# Designing a nanobody against 5-hydroxyisourate hydrolase

The target is a bacterial 5-hydroxyisourate hydrolase.

Target sequence: MGKLTTHVLDTANGKPGTNIIISLYQRTDSGSTLIKSTTTNHDGRTDEPLLEGQSLTAGKYELVFETAQYFRAIGVEVDEIPFLDDVVIRFGLNNTEQHYHVPLLVSPYSFSTYRGS

Starting nanobody, numbered sequentially rather than by an antibody scheme: QVQLQESGGGLVQAGGSLRLSCTTSGRGLIYLEMSWFRQAPGEEREFVGAIQYSSGNSYYADSVKGRFTISRDNAKNTFYLQMNSLKTEDTAVYYCAAVGPDKDDLDDMGMYWGQGTQVTVSS

Predicted starting complex, target first:
Amino acid sequence: MGKLTTHVLDTANGKPGTNIIISLYQRTDSGSTLIKSTTTNHDGRTDEPLLEGQSLTAGKYELVFETAQYFRAIGVEVDEIPFLDDVVIRFGLNNTEQHYHVPLLVSPYSFSTYRGS
Amino acid sequence: QVQLQESGGGLVQAGGSLRLSCTTSGRGLIYLEMSWFRQAPGEEREFVGAIQYSSGNSYYADSVKGRFTISRDNAKNTFYLQMNSLKTEDTAVYYCAAVGPDKDDLDDMGMYWGQGTQVTVSS
């Protein structure tokens, strides 16, 4: 059974990225369609997969992580106009039977991702 | 199991310099980032800077930017924190940390810490 999952690690504070708003969009020729919005839990993961089973379809996708809001909420000093605002990851899904893991390592100054699974 | 060991801490006068080392050993982690944190007594642990493993790019907290530099020596599995123009407020226990997934489970991303080394900056 295929699924899409994520995990956020706050590398600036050395802890999971907790209570971060994440929005998943499907991208089409005419724009982006919001599929769901959720928040990360205490481990920096989502309580449910972002997509699973029949909802996991091949296509182009975009994850938006509201990271600047997160850092401000936990008291990290950022510039008035933050260097990193929202972090956007665009990726593609092909095999609907695979587990896709799209994690985020993030600080106010840098981010990285990789394909897990 | 990943093991990190800091060294190079000590007493230094304000305005001086000190270089900390972090040696990594053990297997089982794909390293994505290496970072330095510090903790003064009674304070929470504070980010100092990090270096991304693949690119070699580094980034720093504003309080140390321009004074501290992170580098690595792949041949020695060692990362360094070069601290210049030290101030008394830089006094803390300094920790190195490694970030990455388990090589056998790429969904199991974690952060792993060393034991810390004391840096004391006197006026």

All structures here, and all gains, losses and unchanged results, are estimated by computation rather than measured.

## Design 1

In the starting binder, Glu33 in CDR1 only grazes target Thr11 and Ser110, Gln52 in CDR2 hydrogen-bonds to target Ser110, and Lys103 in CDR3 has no lasting contact. What do the swaps Glu33→Leu, Gln52→Tyr and Lys103→Glu do together?

Prediction: The design ranks better and becomes the parent sequence, on which further swaps are made. Leu33 rests against target Thr11, which binder Val99 no longer touches. Tyr52 keeps the hydrogen bond and also reaches target Ser112, while Glu103 stays free. Leucine may suit the threonine's methyl group, and tyrosine adds a broad ring, but no swap can be credited individually.

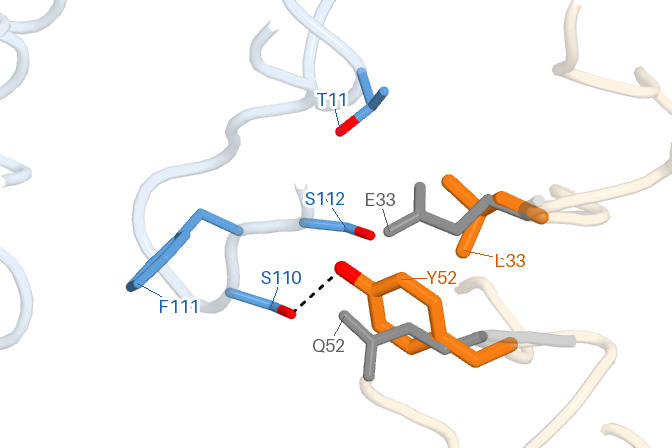
Gln52→Tyr and Glu33→Leu, with old side chains in gray, new ones in orange, and target Thr11, Ser110, Phe111 and Ser112 in blue. These views use one predicted model apiece and draw its polar contacts as dashes; the description keeps to bonds found in a majority of the models.

## Design 2

Binder Met34 in CDR1 makes no consistent contact with the target. How does Met34→Leu fare?

Prediction: The swap is predicted to be neutral, and the parent sequence is unchanged. Leu34 does not engage the target either, so exchanging these similarly sized hydrophobic residues probably leaves the interface as it is.

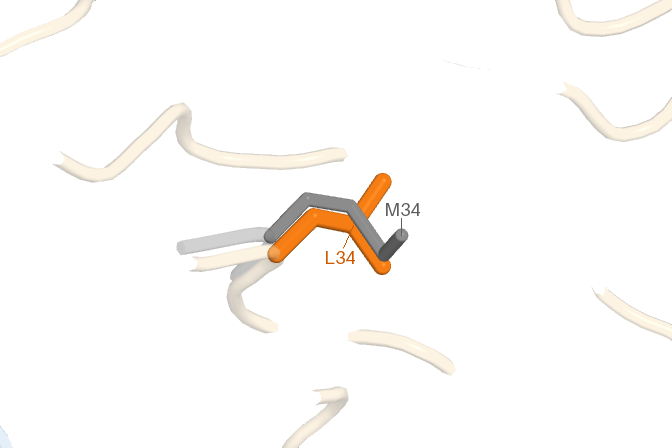
Met34→Leu, with no target residue near enough to draw.

## Design 3

Binder Tyr59 in CDR2 lies against target Ser107 and Ser110. Binder Asp107 in CDR3 touches target His101 and hydrogen-bonds to His99, to the Ser117 backbone and, through its own backbone, to Arg45. What follows from Tyr59→Arg with Asp107→Glu?

Prediction: The pair is predicted to be strongly deleterious and is dropped. The binder cannot be placed reliably, so its new contacts are unknown. Replacing a ring with a flexible cation, or lengthening a closely surrounded acid, could each spoil the fit.

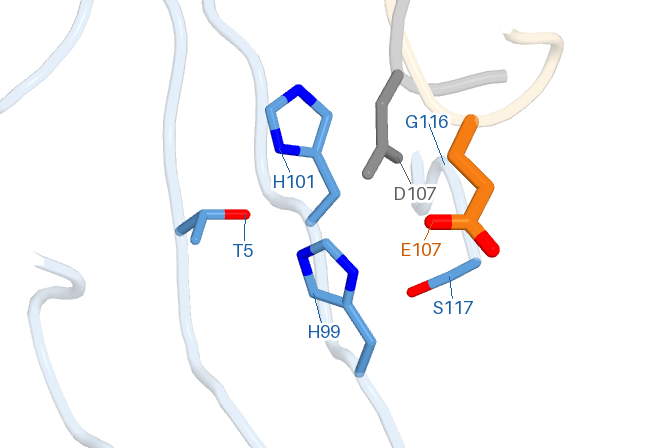
Asp107→Glu beside target His99, His101, Gly116 and Ser117.

## Design 4

Binder Tyr31 in CDR1 has no regular partner on the target, while Pro101 in CDR3 leans on target Tyr114. What is the effect of Tyr31→Phe and Pro101→Val?

Prediction: Together they are predicted to be helpful, and both enter the parent sequence. Phe31 remains out of steady contact, and Val101 meets the same tyrosine. The contacts do not explain the gain, though removing proline's constraint might let the loop settle more comfortably.

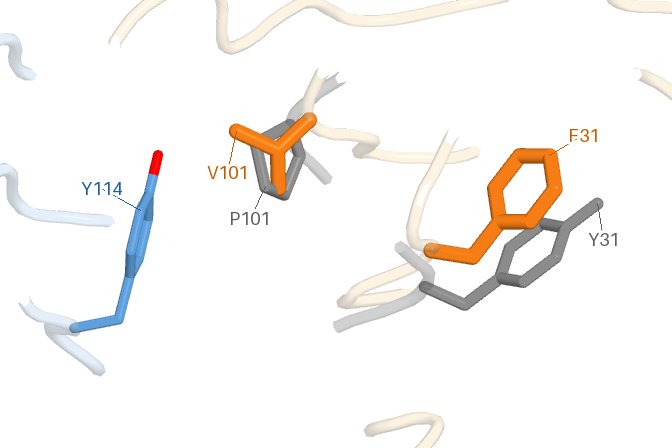
Pro101→Val and Tyr31→Phe, shown with target Tyr114.

## Design 5

Binder Gly110 in CDR3 just brushes target Leu9. What happens when Gly110→Lys puts a long, charged side chain there?

Prediction: This swap is predicted to stabilize the complex and is carried forward. Lys110 has no persistent target contact, and binder Met109 loses touch with target Tyr114. Neither change accounts for the benefit, which might come from loop shape or overall charge.

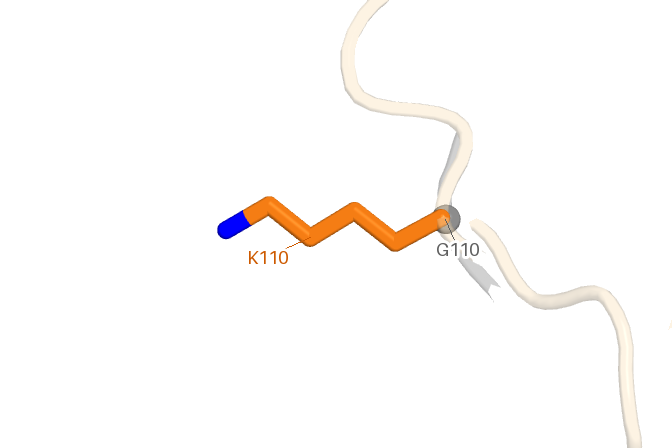
Gly110→Lys, with no target residue within drawing range.

## Design 6

Binder Tyr59 now hydrogen-bonds to target Thr11 as well as touching Ser107 and Ser110. Binder Asp107 still engages target Arg45, His99, His101 and Ser117. How does a design with Tyr59→Lys and Asp107→Tyr compare?

Prediction: It ranks far worse, so the parent sequence stands. Lys59 touches target Tyr109 in place of the former partners. Tyr107 lies against both target histidines and forms a backbone hydrogen bond to His101, but the bonds to Arg45 and Ser117 are gone. Losses at either site could be responsible, and extra packing by binder Leu33 and Met109 does not make up for them.

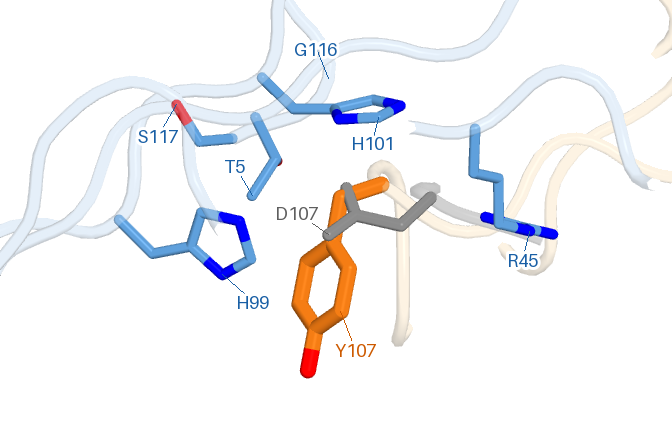
Asp107→Tyr among target Arg45, His99, His101 and Ser117.

## Design 7

Binder Leu32 in CDR1 touches target Tyr114, and binder Tyr52 engages target Ser110 and Ser112. In CDR3, Leu106 sits against target Gly116 and makes a backbone hydrogen bond to Tyr114. What comes of Leu32→Asn, Tyr52→Lys and Leu106→Lys?

Prediction: The combination is predicted to be very harmful and is set aside. No dependable bound arrangement emerges. Trading leucines and an aromatic ring for polar or charged groups plausibly removes useful packing, although the separate effects cannot be told apart.

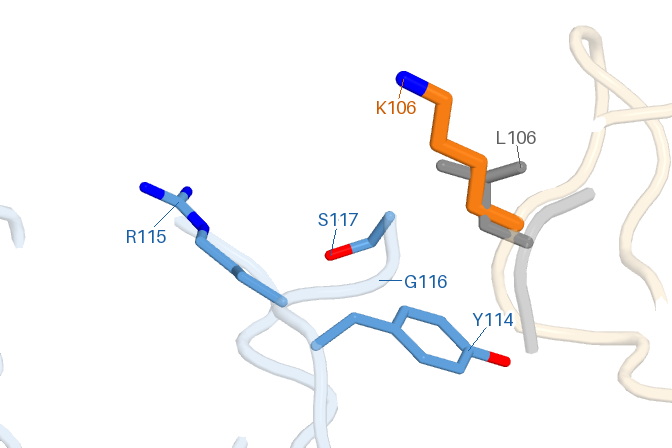
Leu106→Lys near target Tyr114, Arg115, Gly116 and Ser117.

## Design 8

Binder Val99 in CDR3 nestles against target Leu9 and Leu105, and binder Asp107 holds its polar network around target His101. How do Val99→Phe and Asp107→Ser affect the complex?

Prediction: They are predicted to destabilize it severely, and neither is kept. Phe99 meets target Thr11 and Gly14 instead of the leucines, and binder Tyr59 loses its bond to Thr11. Binder Ser107 makes backbone hydrogen bonds to target Arg45 and His101 but has none to His99 or Ser117. The phenyl ring may be too large for valine's place, though the serine could also contribute.

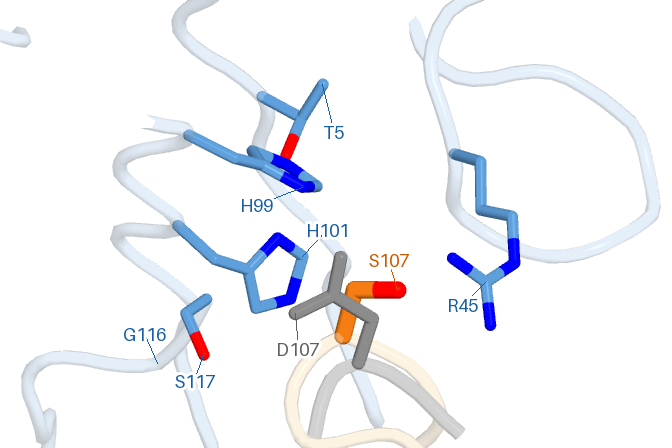
Asp107→Ser with target Arg45, His99, His101 and Ser117.

## Design 9

Binder Tyr52 hydrogen-bonds to target Ser110 and rests on Ser112. What does a larger ring, Tyr52→Trp, do here?

Prediction: The design ranks worse, and tyrosine stays. Trp52 still bonds to target Ser110 and spreads across Leu105, Ser110, Phe111 and Ser112. This wider contact does not explain the decline; perhaps the bulkier ring fits only with some strain.

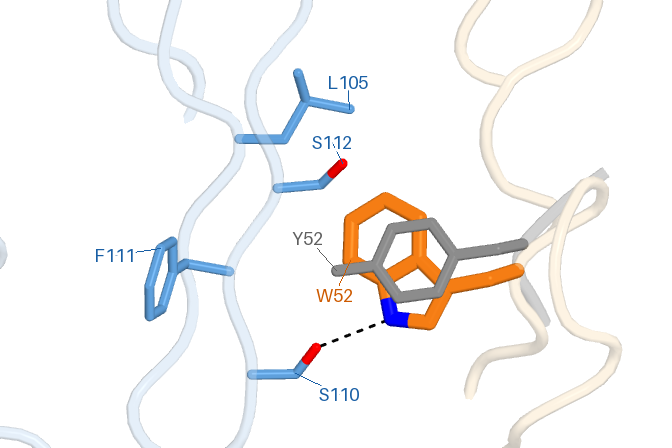
Tyr52→Trp beside target Leu105, Ser110, Phe111 and Ser112.

## Design 10

In the binder's CDR1, Leu32 contacts target Tyr114 and Leu33 contacts target Thr11. What results from Leu32→Ile with Leu33→Pro?

Prediction: These swaps are predicted to be highly deleterious and are discarded. Pro33 still meets target Thr11, but Ile32 leaves Tyr114 and only skims Leu105 and Ser112. Farther away, binder Tyr52 loses its hydrogen bond to target Ser110, and framework Phe47 parts from target Ala12. Such scattered changes suggest that a stiffer or reshaped CDR1 shifts how the binder sits.

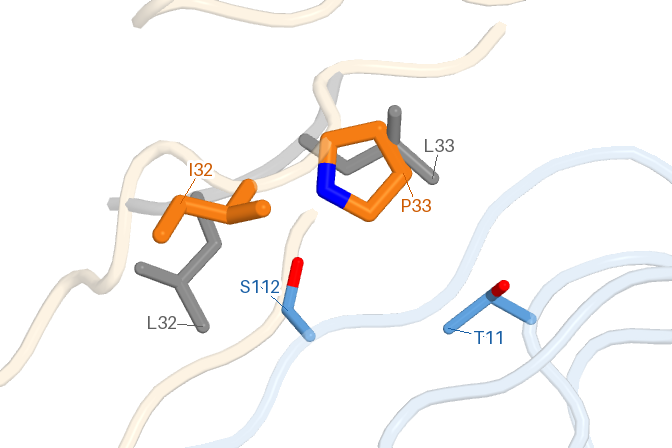
Leu32→Ile and Leu33→Pro near target Thr11 and Ser112, with the old binder overlaid on the new pose.

## Design 11

Binder Met109 in CDR3 lies against target His7, Leu9 and Leu105. Binder Leu32 touches target Tyr114, and binder Tyr59 engages target Thr11, Ser107 and Ser110. Where do Leu32→Glu, Tyr59→His and Met109→Thr leave the design?

Prediction: It ranks much worse than the parent sequence, which is retained. The modelled complex is too uncertain for contacts to be read. Each swap shrinks a side chain or makes it more polar, so lost hydrophobic packing is a reasonable guess.

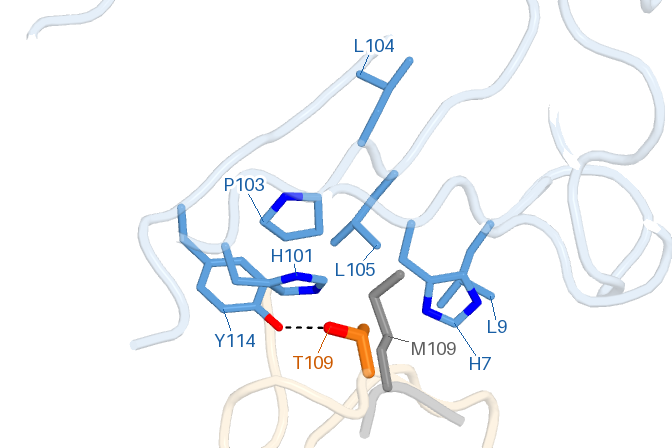
Met109→Thr among target His7, Leu9, Pro103, Leu105 and Tyr114.

## Design 12

Binder Tyr52 bonds to target Ser110, binder Val101 now only grazes target Tyr114, and binder Met109 covers target His7, Leu9 and Leu105. What about the hydrophobic swaps Tyr52→Phe, Val101→Leu and Met109→Phe?

Prediction: The set is predicted to destabilize the complex greatly and is not adopted. It yields no trustworthy placement of the binder. Phe52 lacks tyrosine's hydrogen-bonding hydroxyl, Leu101 adds bulk, and rigid Phe109 may not fit where methionine can bend. Any of these could matter.

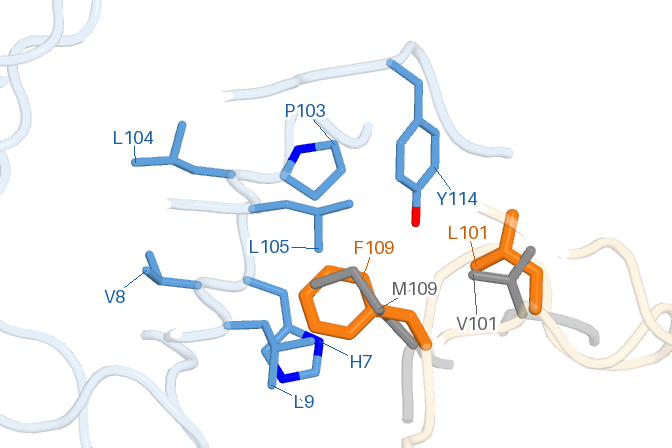
Met109→Phe and Val101→Leu with target His7, Leu9, Pro103, Leu105 and Tyr114.

## Design 13

Binder Asp107 hydrogen-bonds to target Arg45, His99 and Ser117, while nearby Met109 occupies the patch around target Leu9 and Leu105. How does the design respond to Asp107→Thr and Met109→Lys?

Prediction: The pair is predicted to be severely harmful, leaving the parent sequence in place. How this binder would sit is unresolved. Burying lysine's charge against leucines is likely to be costly, but the threonine's share is unknown.

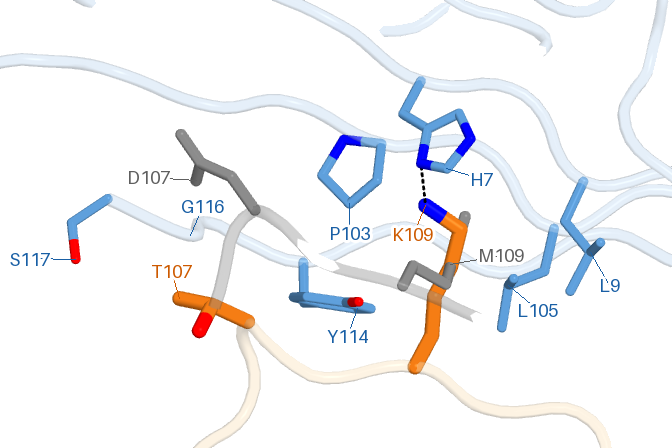
Met109→Lys and Asp107→Thr near target His7, Leu9, Leu105, Tyr114 and Ser117.

## Design 14

Binder Asp107 bonds to target Arg45 through its backbone, alongside its contacts with His99, His101 and Ser117. What does Asp107→Pro do alone?

Prediction: Proline ranks far worse and is rejected. It touches target His101, Gly116 and Ser117 but makes none of the hydrogen bonds. Its binder neighbor Leu106 also loses both the backbone bond to target Tyr114 and the contact with Gly116. Proline has no amide hydrogen and restricts backbone angles, so it probably pulls this stretch of CDR3 out of alignment.

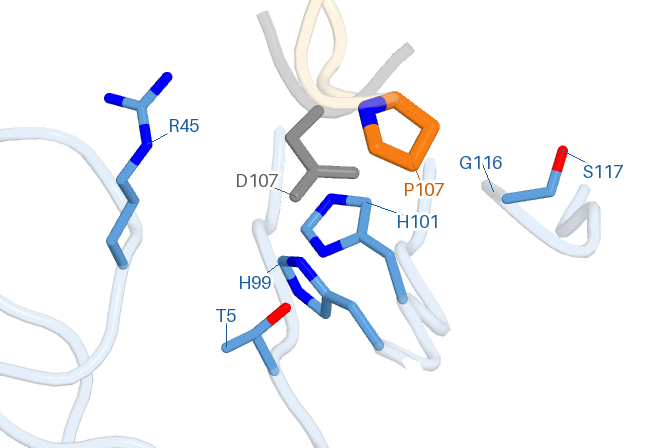
Asp107→Pro beside target Arg45, His101, Gly116 and Ser117.

## Design 15

The parent sequence still has Asp107 facing target Arg45, His99, His101 and Ser117. What happens with Asp107→Tyr as the only swap?

Prediction: It is predicted to be harmless, with no clear gain, so aspartate remains. Tyr107 makes backbone hydrogen bonds to target Arg45 and His101 and lies against His99, His101, Gly116 and Ser117. A negative charge thus seems dispensable when backbone bonding survives and packing can compensate. This also points to Tyr59→Lys as the damaging swap in Design 6, at least alongside Tyr107.

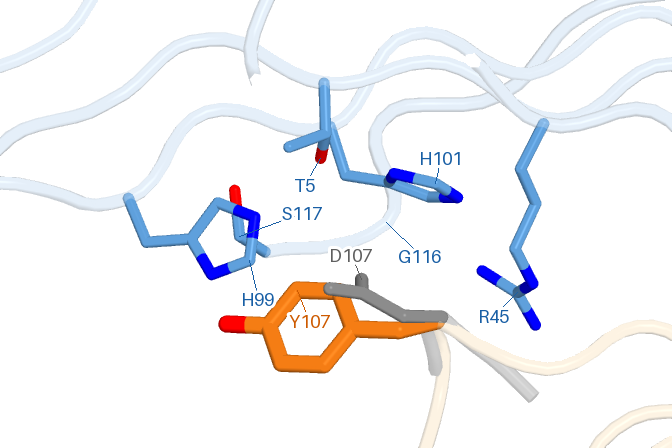
Asp107→Tyr with target Arg45, His99, His101, Gly116 and Ser117.

## Design 16

Binder Tyr52 spans target Ser110 and Ser112, hydrogen-bonding to the former. How does the aliphatic replacement Tyr52→Leu perform?

Prediction: The swap is predicted to be deleterious and is left out. Leu52 has no hydrogen bond and scarcely reaches target Ser112. Taken with the tryptophan result, this suggests that the site prefers tyrosine's particular mix of reach, moderate width and a polar tip.

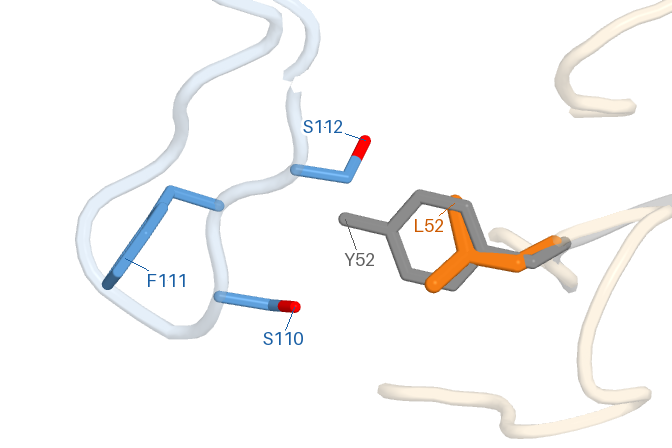
Tyr52→Leu next to target Ser110, Phe111 and Ser112.

## Design 17

Binder Tyr59 hydrogen-bonds to target Thr11 and lies over Ser107 and Ser110. What is the consequence of Tyr59→Pro?

Prediction: With proline the design ranks worse, so the parent sequence keeps tyrosine. Pro59 has only a glancing contact with target Ser110, although binder Leu33 picks up target Leu105. Like lysine at this position, proline probably cannot replace a hydroxyl-bearing ring lying across small polar residues.

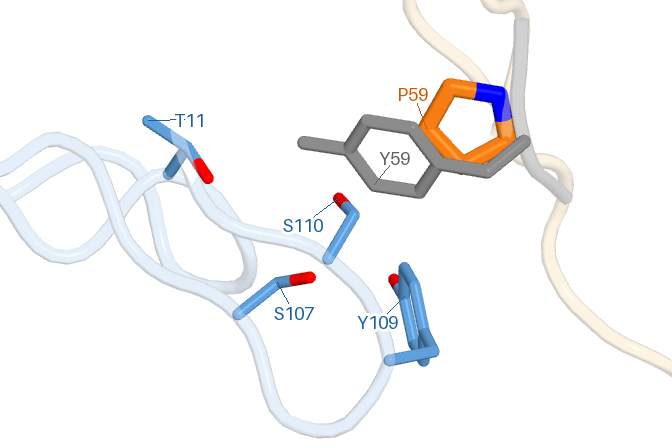
Tyr59→Pro near target Thr11, Ser107, Tyr109 and Ser110.

## Design 18

Binder Met111 in CDR3 touches target Gly14, whereas binder Met34 has no stable target partner. What do Met34→Leu and Met111→Tyr do together?

Prediction: They are predicted to be beneficial, and both are kept. Tyr111 covers target Leu9 and Thr11 as well as Gly14, and binder Met109 regains target Tyr114. Leu34 still makes no steady contact and is neutral alone in Design 2, so the tyrosine is the likelier cause. Its flat ring may fit well over the surface that glycine leaves open.

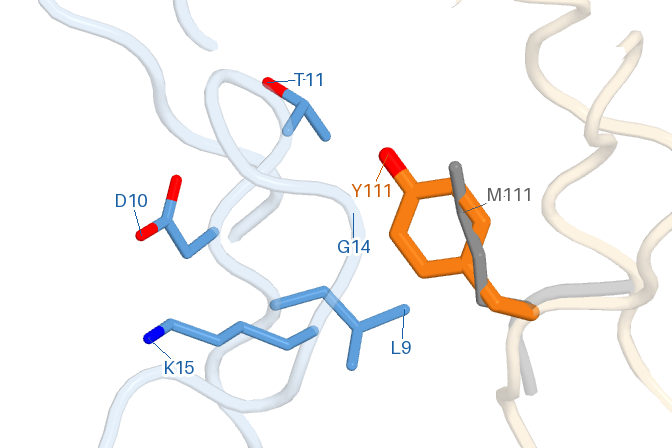
Met111→Tyr beside target Leu9, Asp10, Thr11, Gly14 and Lys15.

## The resulting nanobody

Design 18 is the best overall. It ranks far better than the starting binder, and its interface is predicted with confidence. It carries Tyr31→Phe, Glu33→Leu, Met34→Leu, Gln52→Tyr, Pro101→Val, Lys103→Glu, Gly110→Lys and Met111→Tyr.

Final sequence: QVQLQESGGGLVQAGGSLRLSCTTSGRGLIFLLLSWFRQAPGEEREFVGAIYYSSGNSYYADSVKGRFTISRDNAKNTFYLQMNSLKTEDTAVYYCAAVGVDEDDLDDMKYYWGQGTQVTVSS

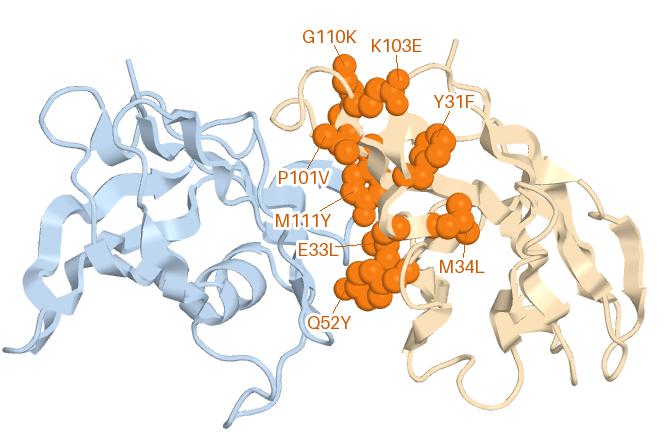
The whole final complex, with the target in pale blue, the binder in pale orange and side chains that differ from the start as orange spheres.

## What this target wants from a binder

The predictions favor hydrophobic side chains of moderate size over target Leu9, Pro103, Leu105 and Tyr114, supplied by binder Leu32, Val99, Val101 and Met109. Every design replacing Leu32, Val99 or Met109 ranks far worse, though always with other swaps present. Along target Thr11 to Gly14, the favored design places Leu33 and the rings of Tyr111 and framework Phe37, Phe47 and Trp113.

Around target Ser110, the predictions favor tyrosine at binder positions 52 and 59, where it offers both a ring and a hydroxyl. At binder positions 106 and 107, they favor a backbone able to hydrogen-bond to target Tyr114 and Arg45, with either aspartate or tyrosine at 107. Lysine is preferred to glycine at binder position 110, for reasons the contacts do not reveal.

The clearest choices to avoid in the binder are proline at 59 or 107, lysine at 59, and leucine or tryptophan at 52. More tentatively, the predictions disfavor added charge or extra bulk at the binder positions that cover the hydrophobic patch around target Leu105.